Target, the PspA-associated protein PspAA from Nocardia (possibly a single domain of it): MIIRIDGEGRYRVTAREIAELDTLDAQLLDVADTDDDAAFTDILDRMRDTVRRGGAAVPGTEQVADDLVLPSVDTAPSEIRAILQDEGLISGN

Starting nanobody (VHH), numbered sequentially along the chain: QVQLVETGGGLVQPGGSLRLSCTASGFTLDTYITTWYRQAPGKQRELVAVISGDGGDTNYTDSVRGRFTISRDNTKNMVYLQMNSLKPEDTAVYYCNVFFRGSWGQGTQVTVSS

Predicted starting complex, target first:
């Protein structure tokens, strides 16, 4: 599985990282309908940290498609909430 | 409202095979990472297999690699888990989940016993 962090790079992850991301995803969806931007941002930071810690950086020369895209740290919470309501981060082409 | 339905569980002898099915109502699965999890009595839920939205990438937990195959048929809005060479330790309730849309259904019971 290839996960891209927008503005940062791509990482190859295994089932272990996907399981941790699914746990964080459930928490993210729980707070998505609230105004708690700090909790929302914290969960996204933990998702990025999971990928950085557990993943292997993908060399720039490797031609692989992304399976998931995590938003840049610079993306506003309101913008990310809109993406989740429409299609989720995977579909946010 | 997103809903996932798991089917295909049952009682099977060691070395046997089952095919589990996951379908969605209210949306199509064809753009989402889909996962199979299982939970045995007294244990935490564990990831079994994962498949990309286009079916081009799969991954498995080590205990099932080579025995289980995750696949999808987007024309039927279905994700499958083909389970071969079943062992008693595969006994669990099996759940499917969709990344960023996840809700846990009731699951389907798989029992492997002689």

All structures and binding outcomes here are computed predictions, and none has been checked by experiment.

## Step 1: S52Y + R101Y

The starting nanobody is the first template, the best design so far. How does it fare with S52Y + R101Y, in CDR2 and CDR3?

Result: The variant ranks lower. In the template, binder Ser52 rests against target Met1, while binder Arg101 hydrogen-bonds to the backbone of target Asp86 and lies against Glu87. The variant cannot be placed reliably, and neither substitution can be blamed alone.

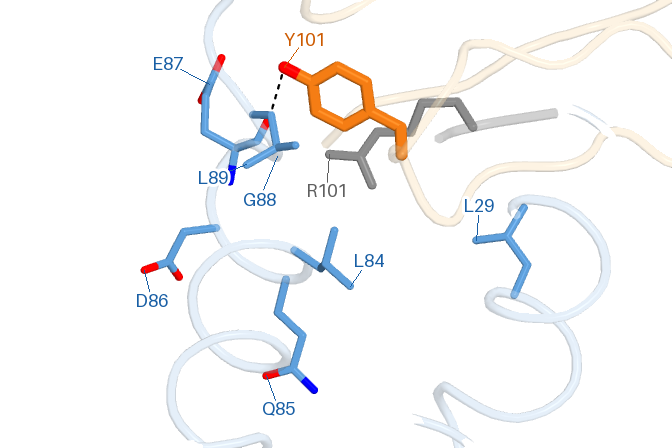
R101Y near target Leu84, Asp86 and Glu87, with the old side chain in gray, the new one in orange and target residues in blue. The close-ups each come from a single predicted structure, whose polar contacts are dashed; a bond that most other predictions lack is treated as absent in the text.

## Step 2: F99L

What happens when F99L trades an aromatic ring in CDR3 for an aliphatic side chain?

Result: This design is a better predicted binder and becomes the template. Binder Phe99 touches target Leu21, Asp22 and Leu68; Leu99 keeps the first two and meets Ile18 in place of Leu68. Binder Phe100 also loses its contact with target Leu84. The smaller, more flexible leucine may fit more easily against the helix that carries Ile18 and Leu21.

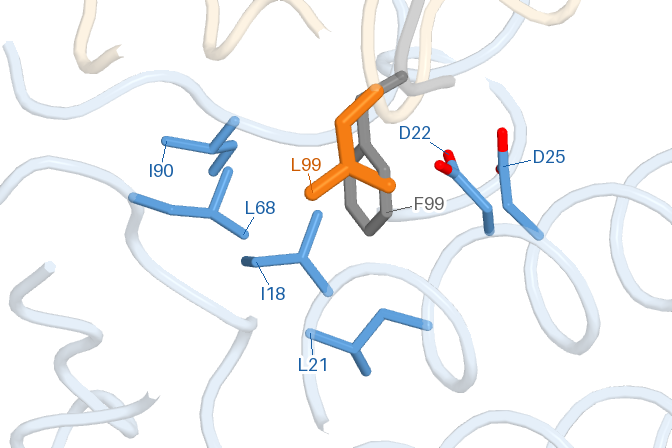
F99L beside target Ile18, Leu21, Asp22 and Leu68.

## Step 3: I33Y

How does the CDR1 substitution I33Y affect the prediction?

Result: The variant comes out behind, so Ile33 stays. This binder residue sits against target Met1 and Asp67. With tyrosine there is no dependable model of the complex, though one possibility is that the long, rigid ring needs more room than those neighbors allow.

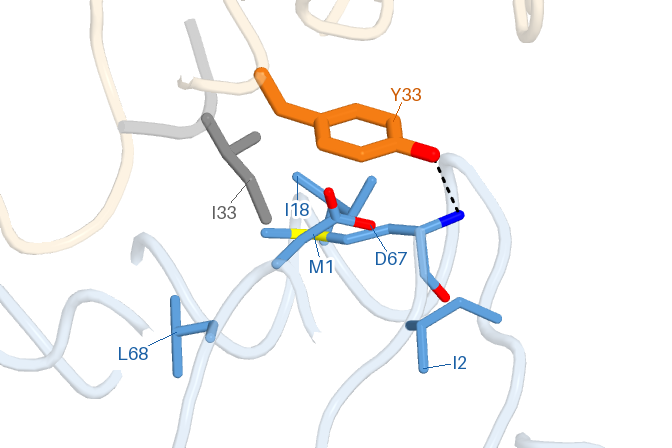
I33Y with target Met1, Asp67 and Leu68.

## Step 4: I51L + R101Y

Where does the design rank with I51L in CDR2 and R101Y in CDR3?

Result: It ranks lower than the template. Binder Ile51 only grazes target Met1, whereas Arg101 lies against target Glu87 and hydrogen-bonds to its backbone. The variant's contacts are uncertain. Removing a positive charge near the target's acidic Asp86 and Glu87 could matter both here and in step 1, but neither step isolates R101Y.

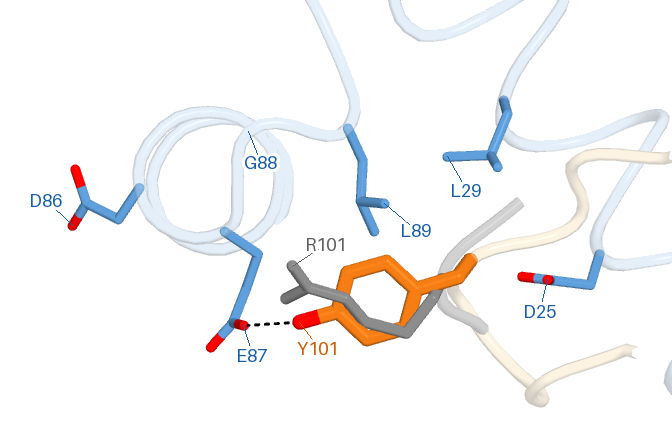
R101Y near target Asp86, Glu87 and Leu89.

## Step 5: L99A

What follows when L99A trims this CDR3 side chain to a methyl group?

Result: The ranking is about the same, and the template keeps Leu99. Leucine contacts target Ile18, Leu21 and Asp22, while alanine merely brushes Asp22. Hydrogen bonds from binder Tyr32 to the target's Glu87 backbone and from binder Asn97 to Asp22 disappear, as does the contact of binder Ile33 with target Met1. Binder Phe100 gains a contact with Asp22, but that hardly explains why the losses cost so little.

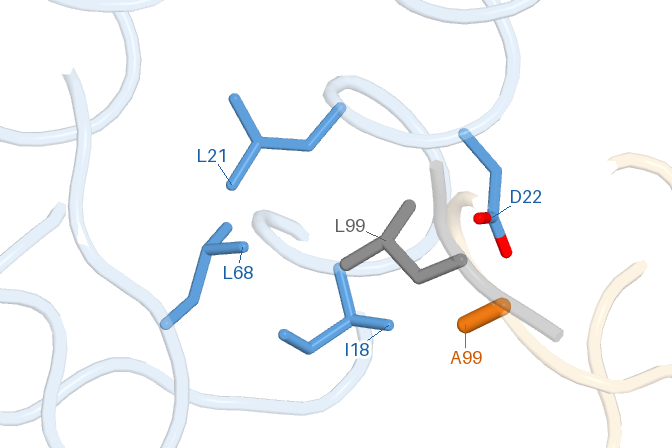
L99A facing target Ile18, Leu21 and Asp22.

## Step 6: F100Y + G102S

F100Y + G102S adds two hydroxyl groups to CDR3. What is the effect?

Result: The prediction is roughly level, leaving the template as it is. Binder Tyr100 keeps the backbone hydrogen bond to target Asp25 and the contacts with Leu68 and Leu70. It adds a hydrogen bond to the Val69 backbone but gives up packing against Asp25, Met47 and Leu89.

Where binder Gly102 scarcely reaches target Leu29, Ser102 hydrogen-bonds to Asp25 and touches Ala26. Binder Leu99 also picks up target Asp25 and Leu68. These gains may simply offset the lost hydrophobic packing.

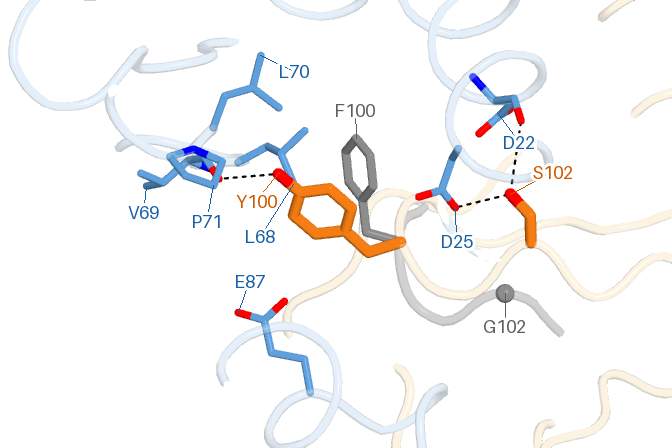
F100Y + G102S among target Asp25, Leu68, Val69 and Leu70.

## Step 7: I51W + S52E

How does the design respond to the adjacent CDR2 substitutions I51W + S52E?

Result: It is expected to be a weaker binder. In the template, Ile51 makes only glancing contact with target Met1, and Ser52 sits against Met1 and Asp67. The variant has no trustworthy placement. Glutamate could be repelled by Asp67, or tryptophan's bulk could distort CDR2, and the two effects cannot be separated.

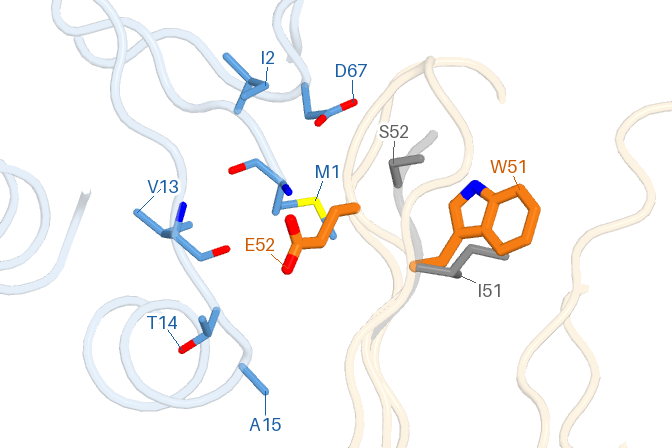
I51W + S52E laid onto the template's pose, near target Met1, Ile2 and Asp67.

## Step 8: V50I

V50I lengthens a CDR2 side chain by one carbon. Does the ranking move?

Result: Yes, the variant ranks lower. Binder Val50 nestles against target Met1, Ala15 and Ile18. Isoleucine is also hydrophobic, so the likelier problem is the fit in a snug space, although the modelled complex is too uncertain to show this.

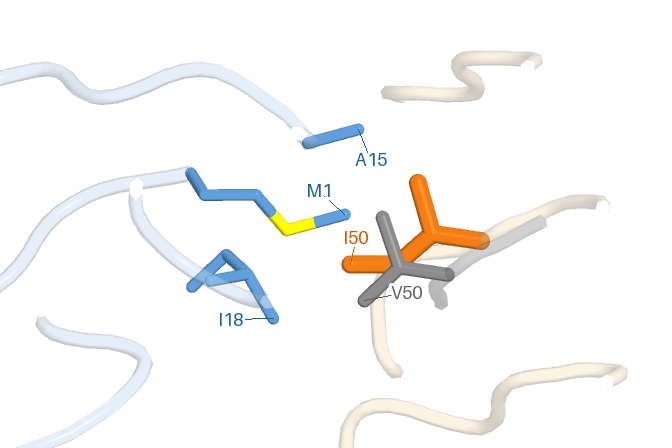
V50I against target Met1, Ala15 and Ile18.

## Step 9: V50F

What does an aromatic ring do at the same position, in V50F?

Result: It gives a poorer predicted binder than the template. Phenylalanine could in principle cover more of the nonpolar target patch of Met1, Ala15 and Ile18 that valine touches, yet no clear binding arrangement emerges. This again suggests limited room.

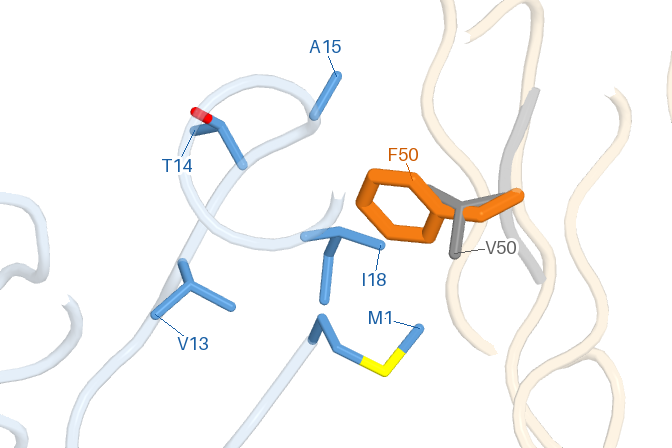
V50F with target Met1, Val13, Ala15 and Ile18.

## Step 10: S52R

How does S52R, which brings a positive charge into CDR2, compare with the template?

Result: It comes out far behind in the prediction. Binder Ser52 touches target Met1 and Asp67, so a salt bridge from arginine to Asp67 might seem within reach, but the variant cannot be positioned with confidence. The tyrosine and glutamate variants also rank lower, albeit with second substitutions, which suggests that small size matters more here than charge.

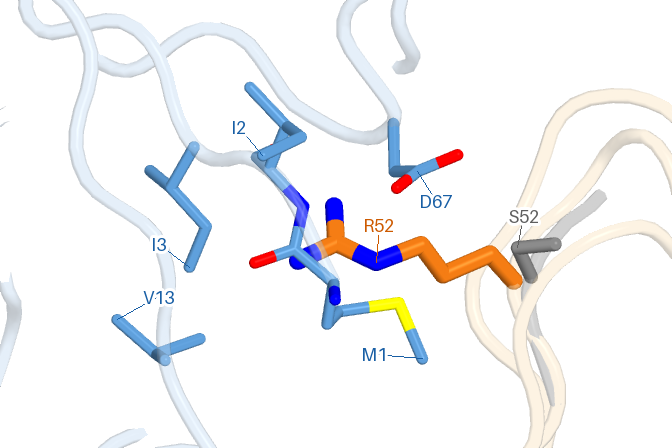
S52R laid onto the template's pose, beside target Met1, Ile2 and Asp67.

## Step 11: N59Y + N97S

What comes of replacing an asparagine in each of CDR2 and CDR3, with N59Y + N97S?

Result: The pair ranks lower. Binder Tyr59 touches target Ala15 just as Asn59 does. Binder Asn97 hydrogen-bonds to target Asp22, which the shorter Ser97 hardly reaches. Binder Asp54 is no longer close to the like-charged target Asp67, but any relief is evidently insufficient. The lost hydrogen bond is a plausible cause, though N59Y may contribute.

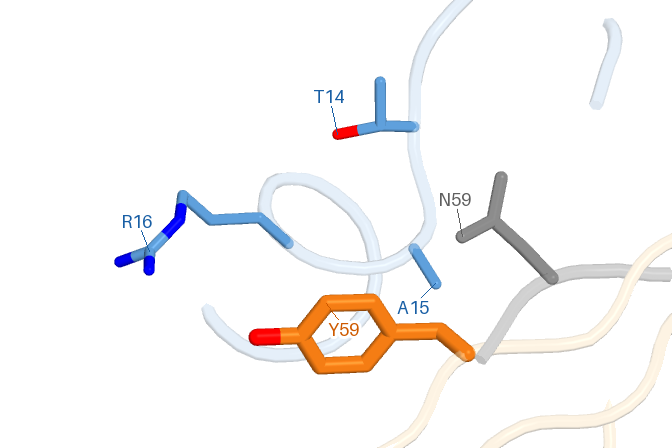
N59Y next to target Thr14, Ala15 and Arg16.

## Step 12: L99H

How does the design fare with an imidazole ring in CDR3, through L99H?

Result: A weaker binder is expected. Binder Leu99 lies against target Ile18, Leu21 and Asp22. Histidine might pair with the aspartate, but the prediction offers no reliable view of its contacts. Since phenylalanine also trails leucine while alanine matches it, a ring here seems more costly than a small side chain.

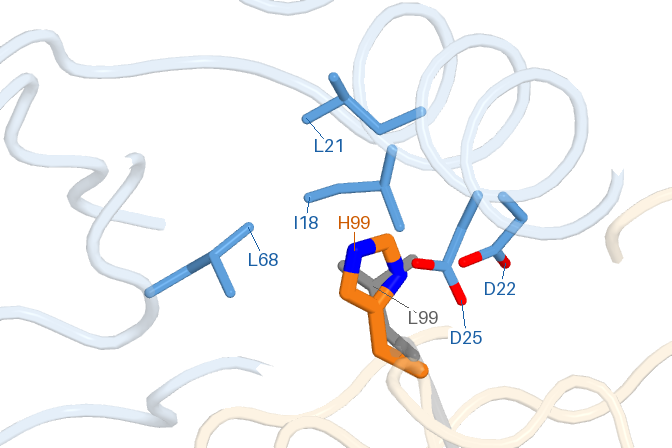
L99H near target Ile18, Leu21 and Asp22.

## Step 13: I33Y + L99I

What is the outcome when I33Y in CDR1 is combined with L99I in CDR3?

Result: The combination ranks far lower. In the template, Ile33 meets target Met1 and Asp67, and Leu99 meets Ile18, Leu21 and Asp22; the variant's interface is unresolved. The drop exceeds that of I33Y alone, suggesting that isoleucine adds a penalty in this setting, perhaps because it branches closer to the backbone than leucine.

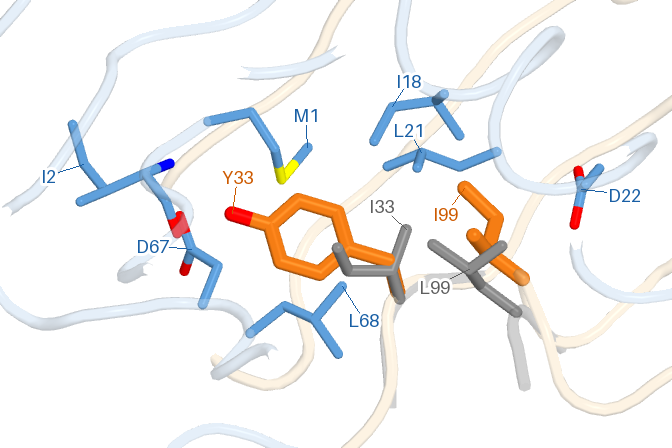
I33Y + L99I laid onto the template's pose, with target Met1, Ile18, Leu21, Asp22 and Asp67.

## Step 14: V50Y

Where does V50Y, with its hydroxyl-bearing ring in CDR2, place the design?

Result: The design falls behind the template in the prediction. Whether tyrosine preserves valine's contacts with target Met1, Ala15 and Ile18 is unclear, as no convincing pose is found. Isoleucine, phenylalanine and tyrosine are all larger than valine and all rank lower, consistent with a size limit.

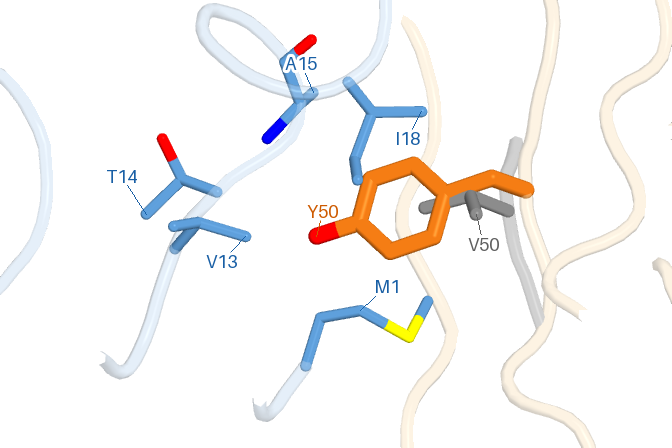
V50Y beside target Met1, Ala15 and Ile18.

## Step 15: I33T + F100V

What do smaller side chains in CDR1 and CDR3 bring, with I33T + F100V?

Result: The variant is a much poorer predicted binder. Binder Ile33 contacts target Met1 and Asp67. Binder Phe100 fits among target Asp25, Met47, Leu68, Leu70 and Leu89, and its backbone hydrogen-bonds to Asp25. The new contacts cannot be assigned, but both substitutions remove nonpolar surface, and valine is probably too short to fill the ring's place. Their separate shares are unknown.

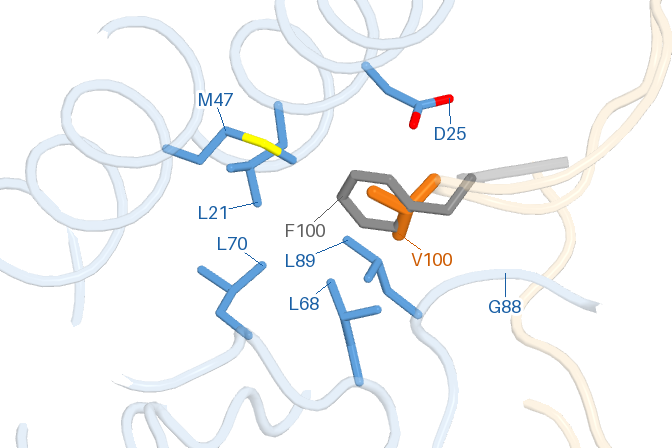
F100V amid target Asp25, Met47, Leu68, Leu70 and Leu89.

## Step 16: T34M + G102H

What do larger side chains in CDR1 and CDR3 bring, with T34M + G102H?

Result: This design comes out far ahead in the prediction and becomes the template. Neither Thr34 nor Met34 of the binder contacts the target consistently. Binder Gly102 only skims target Leu29, whereas His102 lies along Asp22, Asp25 and Ala26, hydrogen-bonding to Asp25 and the Ala26 backbone.

The pose also shifts. Binder Ile33 reaches target Leu68, binder Asn59 hydrogen-bonds to the target's Ala15 backbone, and the backbone of binder Phe100 bonds to Asp22. Binder Asp54 no longer sits near the like charge of target Asp67. In exchange, binder Tyr32 loses its bond to the target's Glu87 backbone, and binder Tyr37 stops packing against Asp22 while keeping its hydrogen bond. Histidine's contacts offer the more visible explanation, but Met34 could help indirectly, so the credit belongs to the pair.

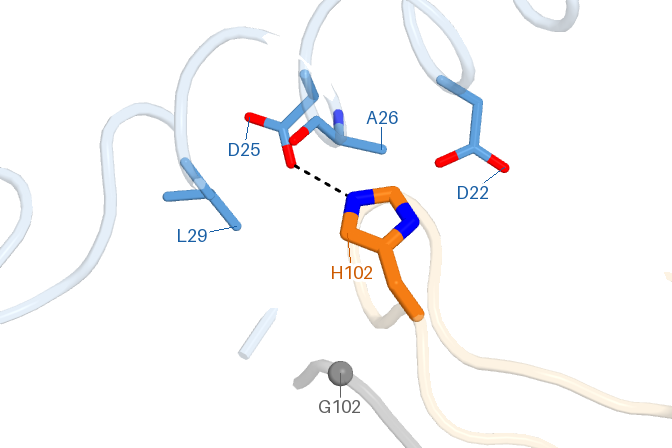
G102H with target Asp22, Asp25, Ala26 and Leu29, the earlier binder laid onto the new pose.

## The resulting design

The best design overall carries T34M + F99L + G102H and is expected to be a much stronger binder than the starting nanobody.

Its sequence: QVQLVETGGGLVQPGGSLRLSCTASGFTLDTYIMTWYRQAPGKQRELVAVISGDGGDTNYTDSVRGRFTISRDNTKNMVYLQMNSLKPEDTAVYYCNVLFRHSWGQGTQVTVSS

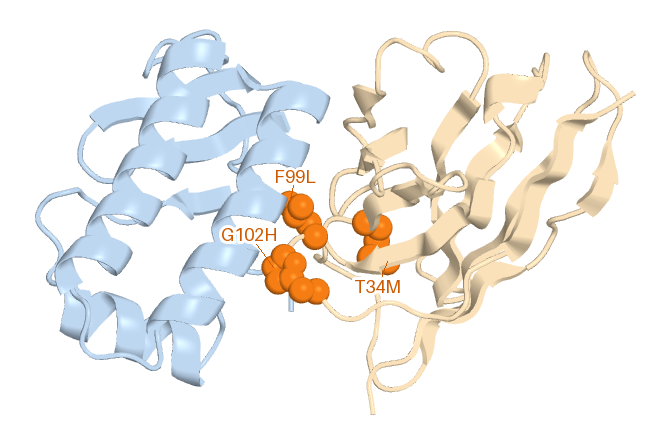
The whole final complex, with the target pale blue, the binder pale orange and the side chains that differ from the start as orange spheres.

## What this target wants from a binder

The predictions favor a CDR3 that combines hydrophobic packing with hydrogen bonds to the target's acidic helix. In the confidently modelled final complex, binder Leu99 and Phe100 together cover target Ile18, Leu21, Leu68 and Ile90. Binder Tyr37 and the Phe100 backbone bond to target Asp22, while His102, introduced together with Met34, bonds to target Asp25 and Ala26.

Around target Met1, the predictions favor keeping the binder's nonpolar Ile33, compact Val50 and small Ser52, with Asp57 bonding to the Met1 backbone. Binder Leu47 and Asn59 hold the region around target Ala15.

They disfavor anything larger than valine tried at binder position 50, arginine and probably other long side chains at 52, tyrosine at 33, and rings at 99. On the weaker evidence of paired substitutions, they also favor keeping Ile51, Asn97, Arg101 and an aromatic ring at 100.